# A nanobody against a plasmid maintenance system killer

The target was a plasmid maintenance system killer from the Parcubacteria group.

Target sequence: MREIRSAHFKRSYKKFAREIRVAFVKQMRFLLADMRHPSLRAKKYDETHGIWQARVTNNVRFYFTIEDDTYYLIEIEKHTD

Starting nanobody, numbered sequentially along the chain: QVQLQESGGGLVQAGGSLRLSCAASGISSSDYITAWYRQTPGKQRERIAIIFNDGSTNYVDSVKGRFTISRDDAKNTMYLQMNSLIPEDTAVYYCNLRILVGRYMEDFWGRGTQVTVSS

A model of the two together, with the target as the first chain:
Amino acid sequence: MREIRSAHFKRSYKKFAREIRVAFVKQMRFLLADMRHPSLRAKKYDETHGIWQARVTNNVRFYFTIEDDTYYLIEIEKHTD
Amino acid sequence: QVQLQESGGGLVQAGGSLRLSCAASGISSSDYITAWYRQTPGKQRERIAIIFNDGSTNYVDSVKGRFTISRDDAKNTMYLQMNSLIPEDTAVYYCNLRILVGRYMEDFWGRGTQVTVSS
């Protein structure tokens, strides 16, 4: 599996503090190895368009699609409940 | 509104070549990925080639080495170069464009163009 980042994702990512970016690198290693890794809490976000949500931290999520062998990263944002 | 217009289909002898084009209009974002699909009667539409925003590509095995997908972002136009065509390539070919809208993606489809490969 490989990753590709949208331009939107790259802009959102740059706005986060270093601590969040370091956490994302760790979570991305888990995703590339096995999407079922429990720390990711990966789930379908939009079934119609095949968009997935996974965890960076308790308060930060990232969003992606799966295209063949590629995770296409589309957004990273604060998650508020 | 986003519109896709395919062109370049037609009748060609086996071993021949065609170049399909897909002109996109109404695009407000540069964040898109695009693919070519084909469909034969009685079968589901099949994605045969995809190109990402960084220019990387994937192909199904049946077209690898014969077909090349490309994109020209300055013209918002996508291409499928089809070489060494065989009768099994006969199908309606559709371009697909997936545009990022926030954390959502929207799919857009062309009307399709017929490719017929005669033996």

All structures and effects on binding described here came from computation, and none was measured.

## CDR3 and the target's His49, Glu67 and Tyr45

The first candidate made the change Met105Ala in the nanobody's CDR3, where methionine had hydrogen-bonded through its backbone to the target's His49. This was predicted to improve binding, and it became the working design. Alanine rested against His49, while the nanobody's Asn53 gained contact with the target's Tyr72. A compact side chain probably fitted this spot more easily than a long, flexible one.

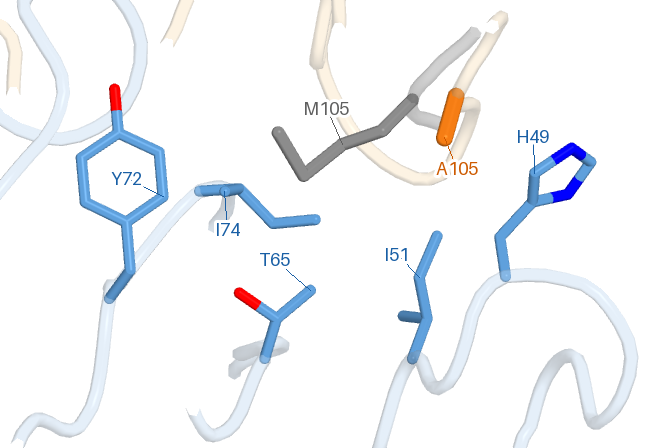
Met105Ala near the target's His49 and Ile51, with the old side chain gray, the new one orange and target residues blue. These views use one predicted model apiece and draw its polar contacts as dashes; only those that persist from model to model count as bonds in the text.

Arg98Glu reversed the charge of a CDR3 residue that had formed a salt bridge with the target's Glu67. Predicted binding was impaired, and the change was dropped. The new glutamate lay close to Glu67, so an attraction had probably turned into a repulsion.

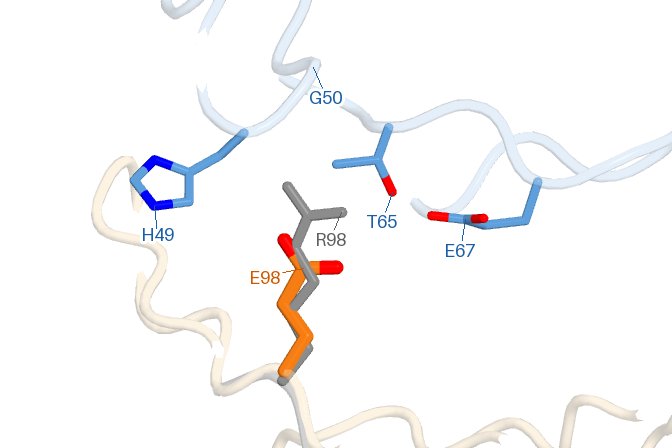
Arg98Glu with the target's His49 and Glu67.

Ala105Glu placed an acid where alanine had leaned on the target's His49. It was predicted to impair binding, so alanine stayed. Glutamate still touched His49 but gained no charged partner. Together with the methionine result, this suggested a preference for a small side chain here.

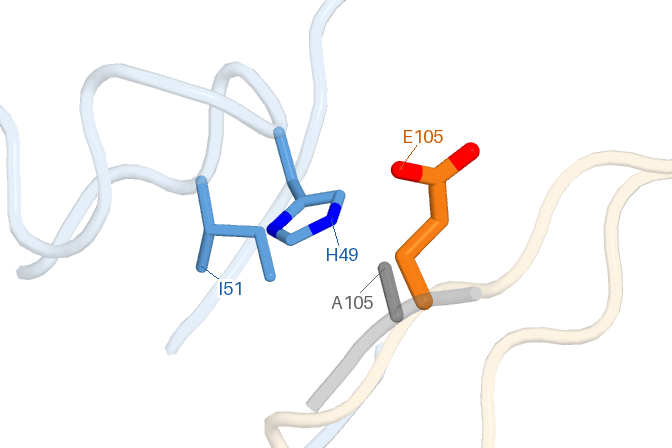
Ala105Glu beside the target's His49 and Ile51.

Next came Arg103Ala in CDR3. The arginine had lain across the target's Tyr45, Tyr63, Glu75 and Glu77, hydrogen-bonding to Tyr45 and forming a salt bridge with Glu77. The candidate was set aside with a predicted impairment of binding. Alanine reached only Tyr63 and Glu75, so losing Tyr45, Glu77 or both was the likely cost.

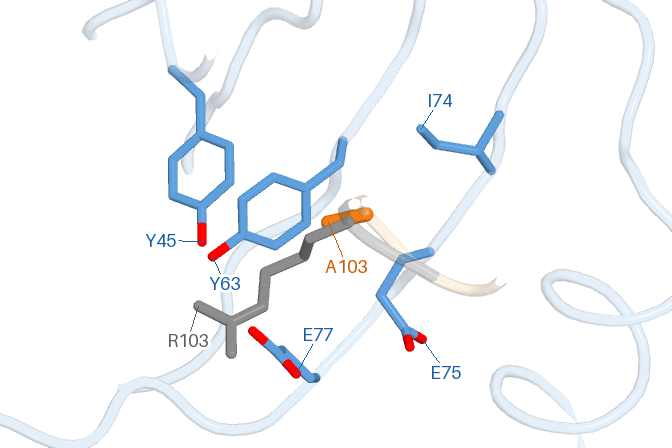
Arg103Ala with the target's Tyr45, Tyr63, Glu75 and Glu77.

## The loops over the target's helix and strands

One candidate combined Asp31Asn and Ile33Phe in CDR1, Phe52Gly in CDR2 and Leu100Ile in CDR3. Asp31 had touched the target's Ser6 and Ala7 and hydrogen-bonded to the backbone of Ala7 and His8. On the target's strands, Ile33 had met Glu67 and Tyr72, Phe52 had covered Ile4, Glu67, Thr70 and Tyr72, and Leu100 had met Tyr72 and Ile74.

The set was predicted to impair binding and was discarded. Asn31 only grazed Ser6, Phe33 kept just Tyr72, Ile100 kept just Ile74, and Gly52 made no lasting contact. Both hydrogen bonding and packing had thinned, though no single change could be blamed.

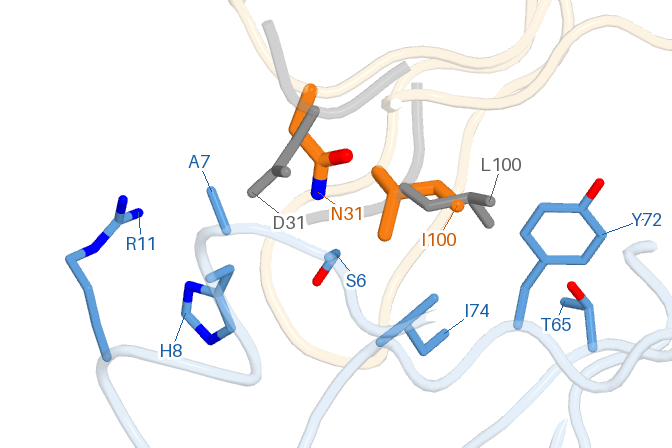
Asp31Asn and Leu100Ile with the target's Ser6, Ala7, His8, Tyr72 and Ile74.

Another joined Tyr32Lys in CDR1 and Asn58Gln in CDR2 with Leu100Phe and Arg103Pro. Tyr32 had lacked a stable contact, and Asn58 had hydrogen-bonded to the target's Arg2 and Asp69. Leu100 had rested on the target's Tyr72 and Ile74, while Arg103 spanned the patch from Tyr45 to Glu77.

Together they were predicted to improve binding, and all entered the working design. Lys32 merely brushed the target's Tyr72, while Gln58 hydrogen-bonded to Asp69, Thr70 and the backbone of Glu67. Phe100 extended its packing to Thr65. Pro103 gave up the salt bridge but lay against Tyr45, Tyr63 and Glu75, and the nanobody's Tyr104 regained its hold on Tyr45. Broader packing and new hydrogen bonds plausibly outweighed the losses, although the credit belonged to the whole set.

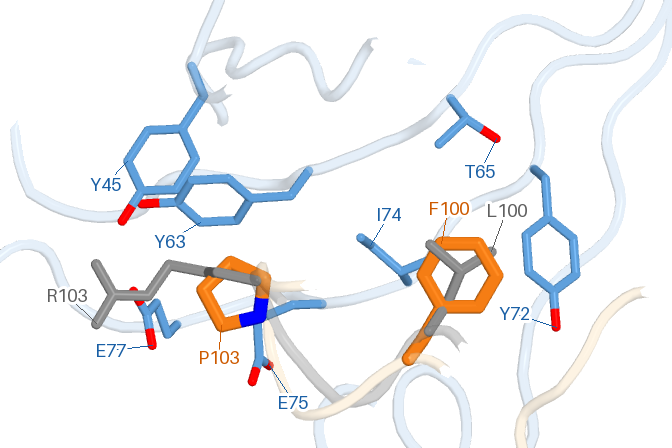
Arg103Pro and Leu100Phe with the target's Tyr45, Tyr63, Thr65, Tyr72 and Ile74.

Gly102Asn added a side chain where CDR3 had only skimmed the target's His8, Ile74 and Glu75. The prediction was a large impairment of binding, and glycine was retained. Asparagine pressed on those same residues, while the neighboring Pro103 lost the target's Glu75. It may have crowded the site or disturbed a backbone turn that glycine adopts easily.

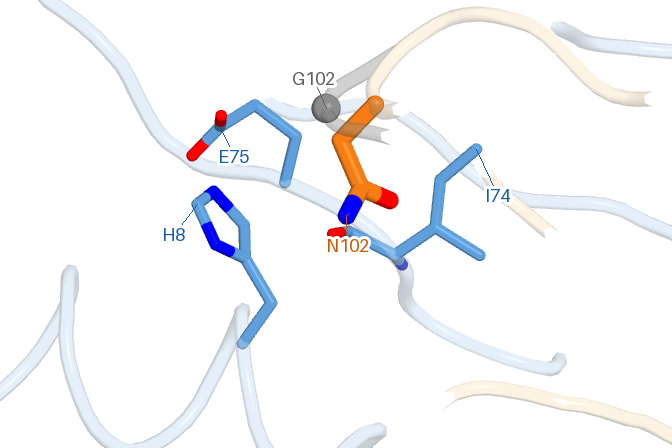
Gly102Asn among the target's His8, Ile74 and Glu75.

Asp31Tyr, Gln58Tyr, Arg98Leu and Tyr104Thr were tried together. In the working design these positions had hydrogen-bonded to the target at, respectively, the Ala7 and His8 backbone, the Glu67 to Thr70 turn, the His49 backbone and Tyr45. The combination was predicted to impair binding severely and was rejected. No reliable bound arrangement emerged, so the new contacts were unknown. Disturbing so many polar anchors at once was a plausible cause.

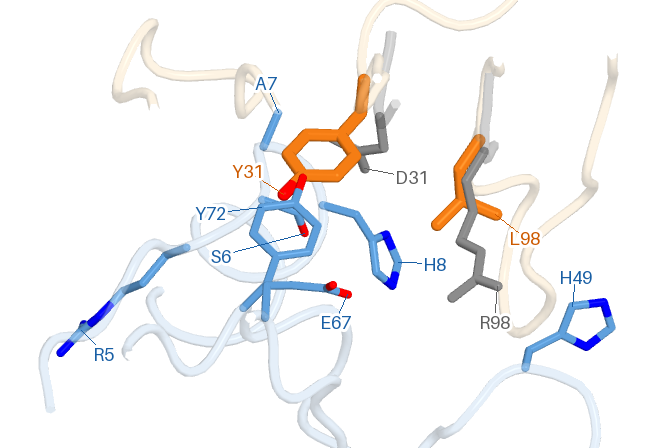
Asp31Tyr and Arg98Leu laid onto the earlier pose, with the target's Ala7, His8, His49 and Glu67.

## The rim and center of the binding face

Ser30Val altered a CDR1 residue with no persistent target contact. Predicted binding was essentially unchanged, and serine stayed. Valine did not engage the target either, which probably explained the indifference.

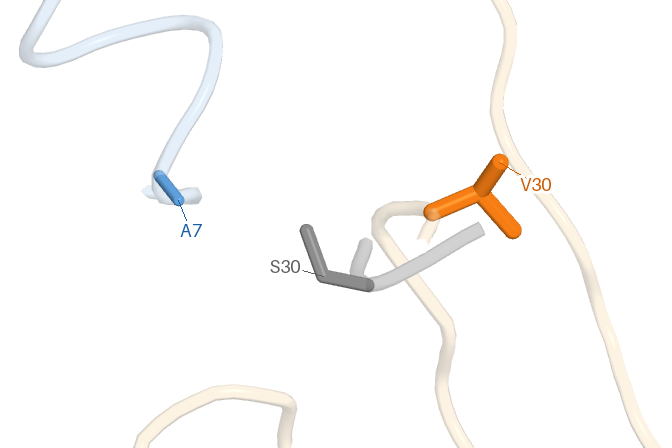
Ser30Val near the target's Ala7.

Phe100Lys replaced the ring lying over the target's Thr65, Tyr72 and Ile74. Binding was predicted to be strongly impaired, so phenylalanine remained. The complex could not be modelled with confidence, but lysine would have brought a charge onto a largely nonpolar patch, where giving up its surrounding water is costly.

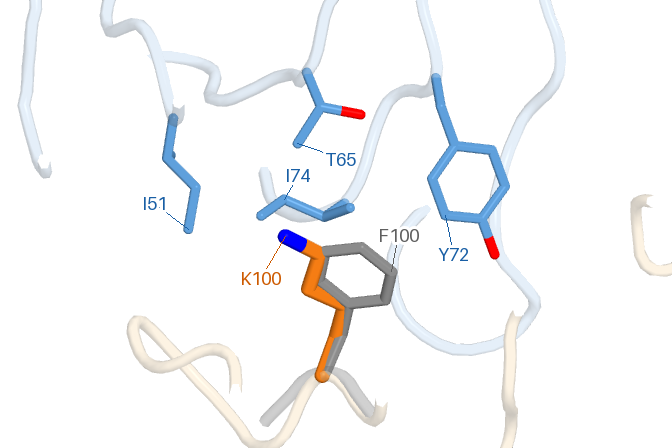
Phe100Lys laid onto the earlier pose, with the target's Thr65, Tyr72 and Ile74.

Ile50Val shortened a CDR2 side chain in faint contact with the target's Glu67. It made no appreciable difference to predicted binding and was not kept. Valine fell out of steady contact, while the nanobody's Ile33 picked up Glu67 and its Phe52 lost the target's Thr70. Position 50 seemed to contribute little.

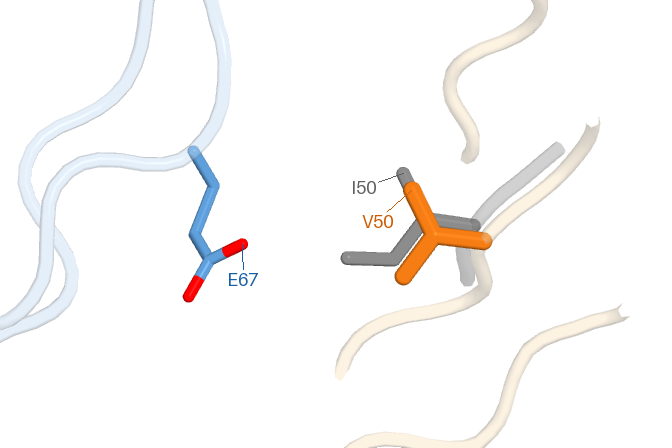
Ile50Val beside the target's Glu67.

Arg98Tyr exchanged an arginine that, in this working design, touched the target's His49 and hydrogen-bonded to its backbone. A large impairment of binding was predicted, and arginine stayed. The nanobody shifted, with Tyr98 hydrogen-bonding to the target's Thr65 and resting on Glu67 and Tyr72. The framework's Arg47 traded the target's Glu67 for Asp68 and Asp69, and the nanobody's Asp31 lost its bond to the target's His8 backbone. The new contacts apparently did not compensate for the displacement.

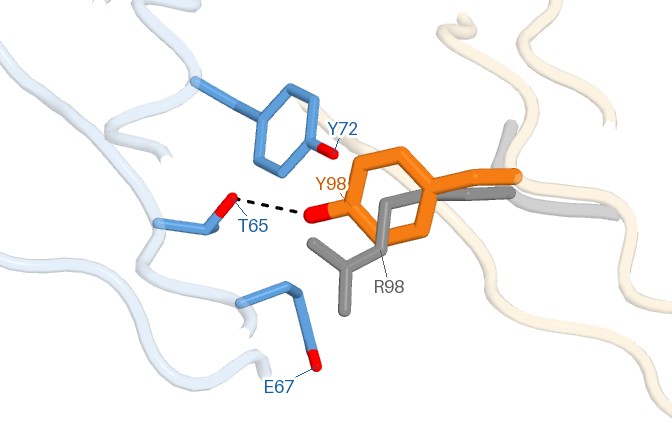
Arg98Tyr with the target's Thr65, Glu67 and Tyr72, the old binder laid onto the new pose.

Ser56Ala removed a hydroxyl from a CDR2 residue just within reach of the target's Arg2 and Ile4. Predicted binding held level, and the working design stood. Alanine made the same glancing contacts, suggesting that the hydroxyl had mattered little.

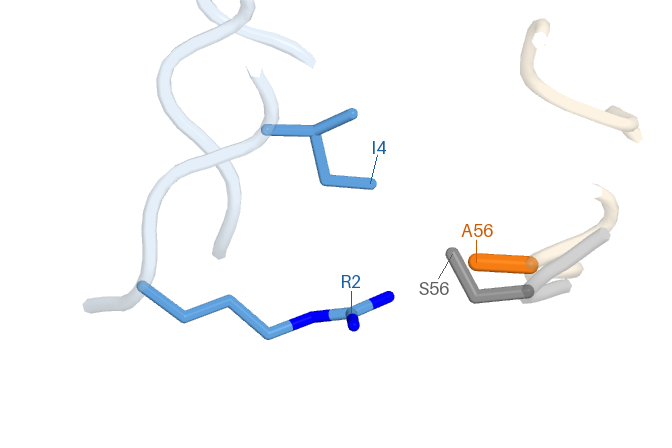
Ser56Ala near the target's Arg2 and Ile4.

## Around the target's acidic turn and neighboring loops

The next candidate carried Ser28Thr, Gln58Glu, Pro103Ala and Glu106Asp. Ser28 in CDR1 had made no regular contact, and Glu106 in CDR3 had only brushed the target's His49. Gln58 had hydrogen-bonded to the target's Glu67 backbone, Asp69 and Thr70, and Pro103 had lain on Tyr45, Tyr63 and Glu75.

These changes were predicted to impair binding, and none was adopted. Thr28 and Asp106 remained peripheral. Glu58 kept the bond to the target's Thr70 and formed a salt bridge with Arg2, but sat near the negatively charged Asp68. Ala103 and the nanobody's Tyr104 both lost their packing on the target's Tyr45. Repulsion, reduced packing or both could have been responsible.

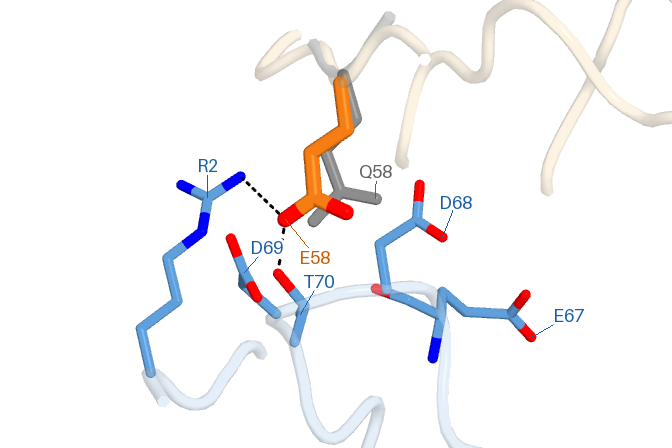
Gln58Glu with the target's Arg2, Asp68, Asp69 and Thr70.

Asp31His, Ile33Phe, Asp54Ile and Ala105Asn spanned all the binding loops. On the target, Asp31 had held the stretch from Ser6 to His8, Ile33 had touched Tyr72, Asp54 had touched Ile4, and Ala105 had met His49 with both packing and a backbone hydrogen bond. The candidate was predicted to impair binding heavily and was abandoned. It yielded no trustworthy pose, leaving the cause unresolved, although it again removed Asp31 and enlarged residue 105.

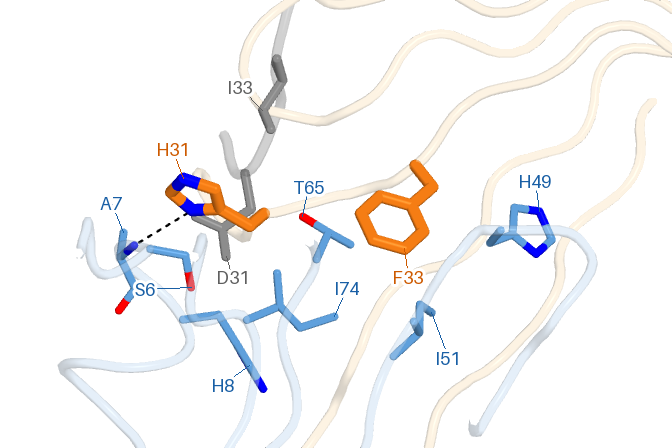
Asp31His and Ile33Phe with target residues including Ser6, Ala7 and His8.

Ile50His put a polar ring where isoleucine had grazed the target's Glu67. The prediction showed little change in binding, so isoleucine was kept. Histidine only skimmed the target's Glu67 and Asp68. As with valine, the side chain was probably too loosely engaged to matter.

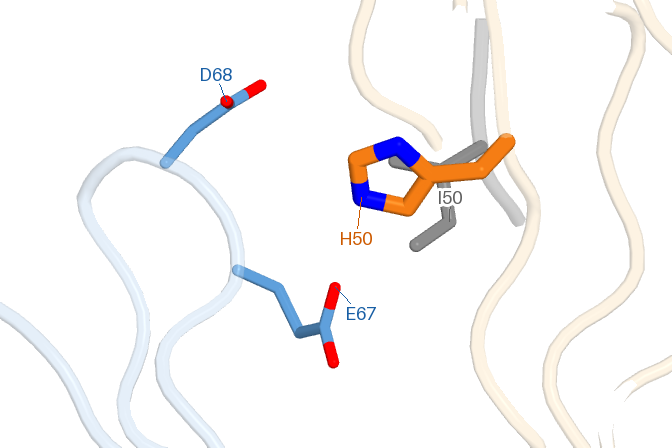
Ile50His near the target's Glu67 and Asp68.

Asp107Glu lengthened a CDR3 acid that had been in marginal contact with the target's His49. Binding was predicted to improve, and the change joined the working design. Glu107 itself remained marginal, but the nanobody's Arg98 left His49 and restored its salt bridge with the target's Glu67. The benefit was therefore likely indirect, arising from the repositioned arginine.

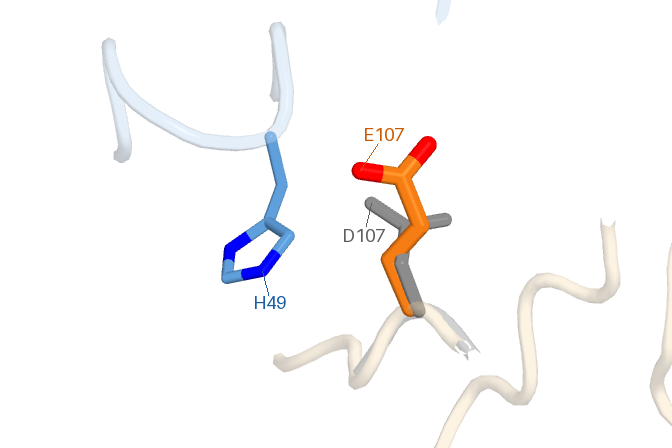
Asp107Glu beside the target's His49.

Asp31Gly, Phe52Tyr, Asn53Thr and Arg98Tyr came as a group. Asp31 had bonded to the target's Ala7 and His8 backbone, and Phe52 had covered its Ile4, Glu67 and Thr70. Asn53 had bonded to the target's Arg5 backbone and touched Tyr72, while Arg98 had paired with Glu67. The group was predicted to impair binding sharply and was turned down. No dependable pose was found. Arg98Tyr had been very costly alone and may have sufficed, so the other changes could not be judged.

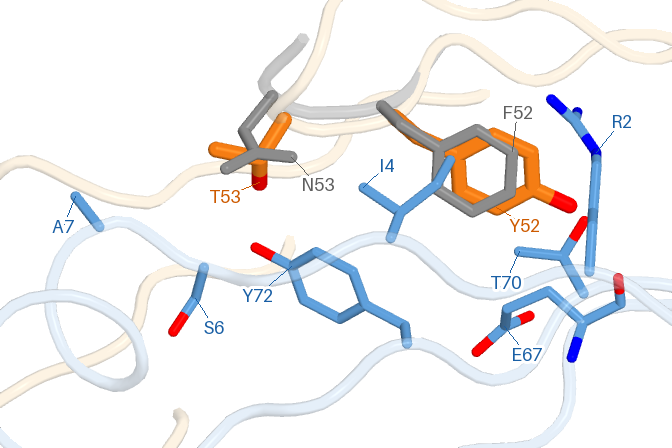
Phe52Tyr and Asn53Thr laid onto the earlier pose, with the target's Ile4, Glu67, Thr70 and Tyr72.

Ser30Val was then tried on the updated working design, in which serine lightly touched the target's Ala7. Predicted binding stayed about the same, and serine was retained. Valine made equally faint contact, consistent with a position on the rim.

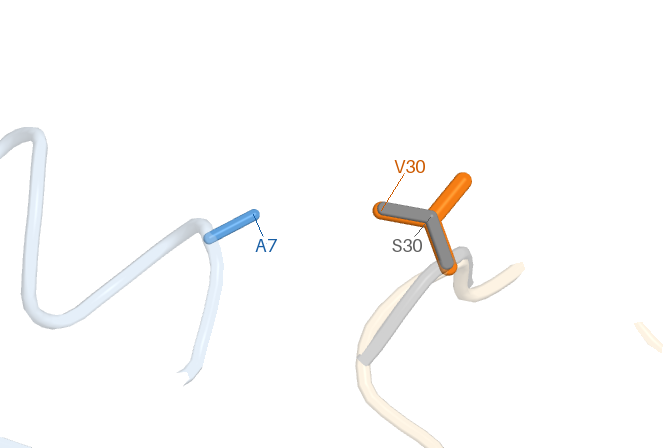
Ser30Val with the target's Ala7.

## What the predictions favor on this surface

The best design carried Tyr32Lys, Asn58Gln, Leu100Phe, Arg103Pro, Met105Ala and Asp107Glu. Its interface was modelled with confidence, and it was predicted to bind far better than the starting nanobody.

Final sequence: QVQLQESGGGLVQAGGSLRLSCAASGISSSDKITAWYRQTPGKQRERIAIIFNDGSTQYVDSVKGRFTISRDDAKNTMYLQMNSLIPEDTAVYYCNLRIFVGPYAEEFWGRGTQVTVSS

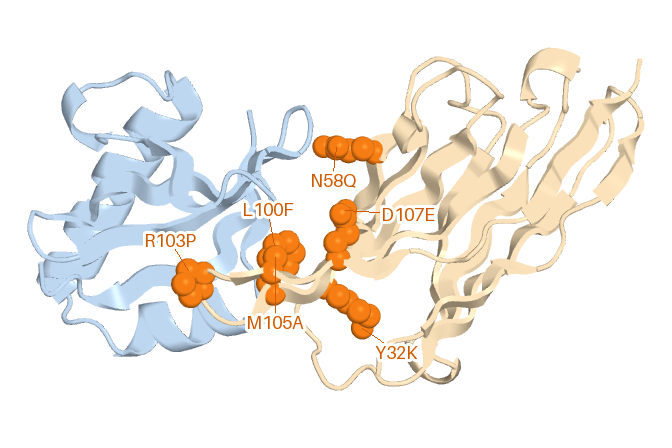
The whole final complex, with the target pale blue, the binder pale orange and side chains that differ from the start as orange spheres.

The predictions favored a hydrophobic residue at binder position 100, over the target's Thr65, Tyr72 and Ile74, with Ile33 and Phe52 packing nearby. Around the target's acidic Glu67 they favored Arg98, supported by Glu107 and accompanied by the framework's Arg47. In CDR3 they favored glycine at 102, a small residue at 105, and contact with the target's Tyr45 from positions 103 and 104.

The best design also used Asp31 to hydrogen-bond to the start of the target's helix and a neutral Gln58 at its acidic turn. Support for these, as for Ile33, Phe52, Pro103 and Tyr104, came only from combined changes. Binder positions 30, 50 and 56 tolerated the substitutions tried.

The predictions argued against lysine at 100, glutamate or tyrosine at 98, asparagine at 102, alanine at 103 and long side chains at 105. More tentatively, they discouraged an acid at 58 and the replacement of several polar anchors at once.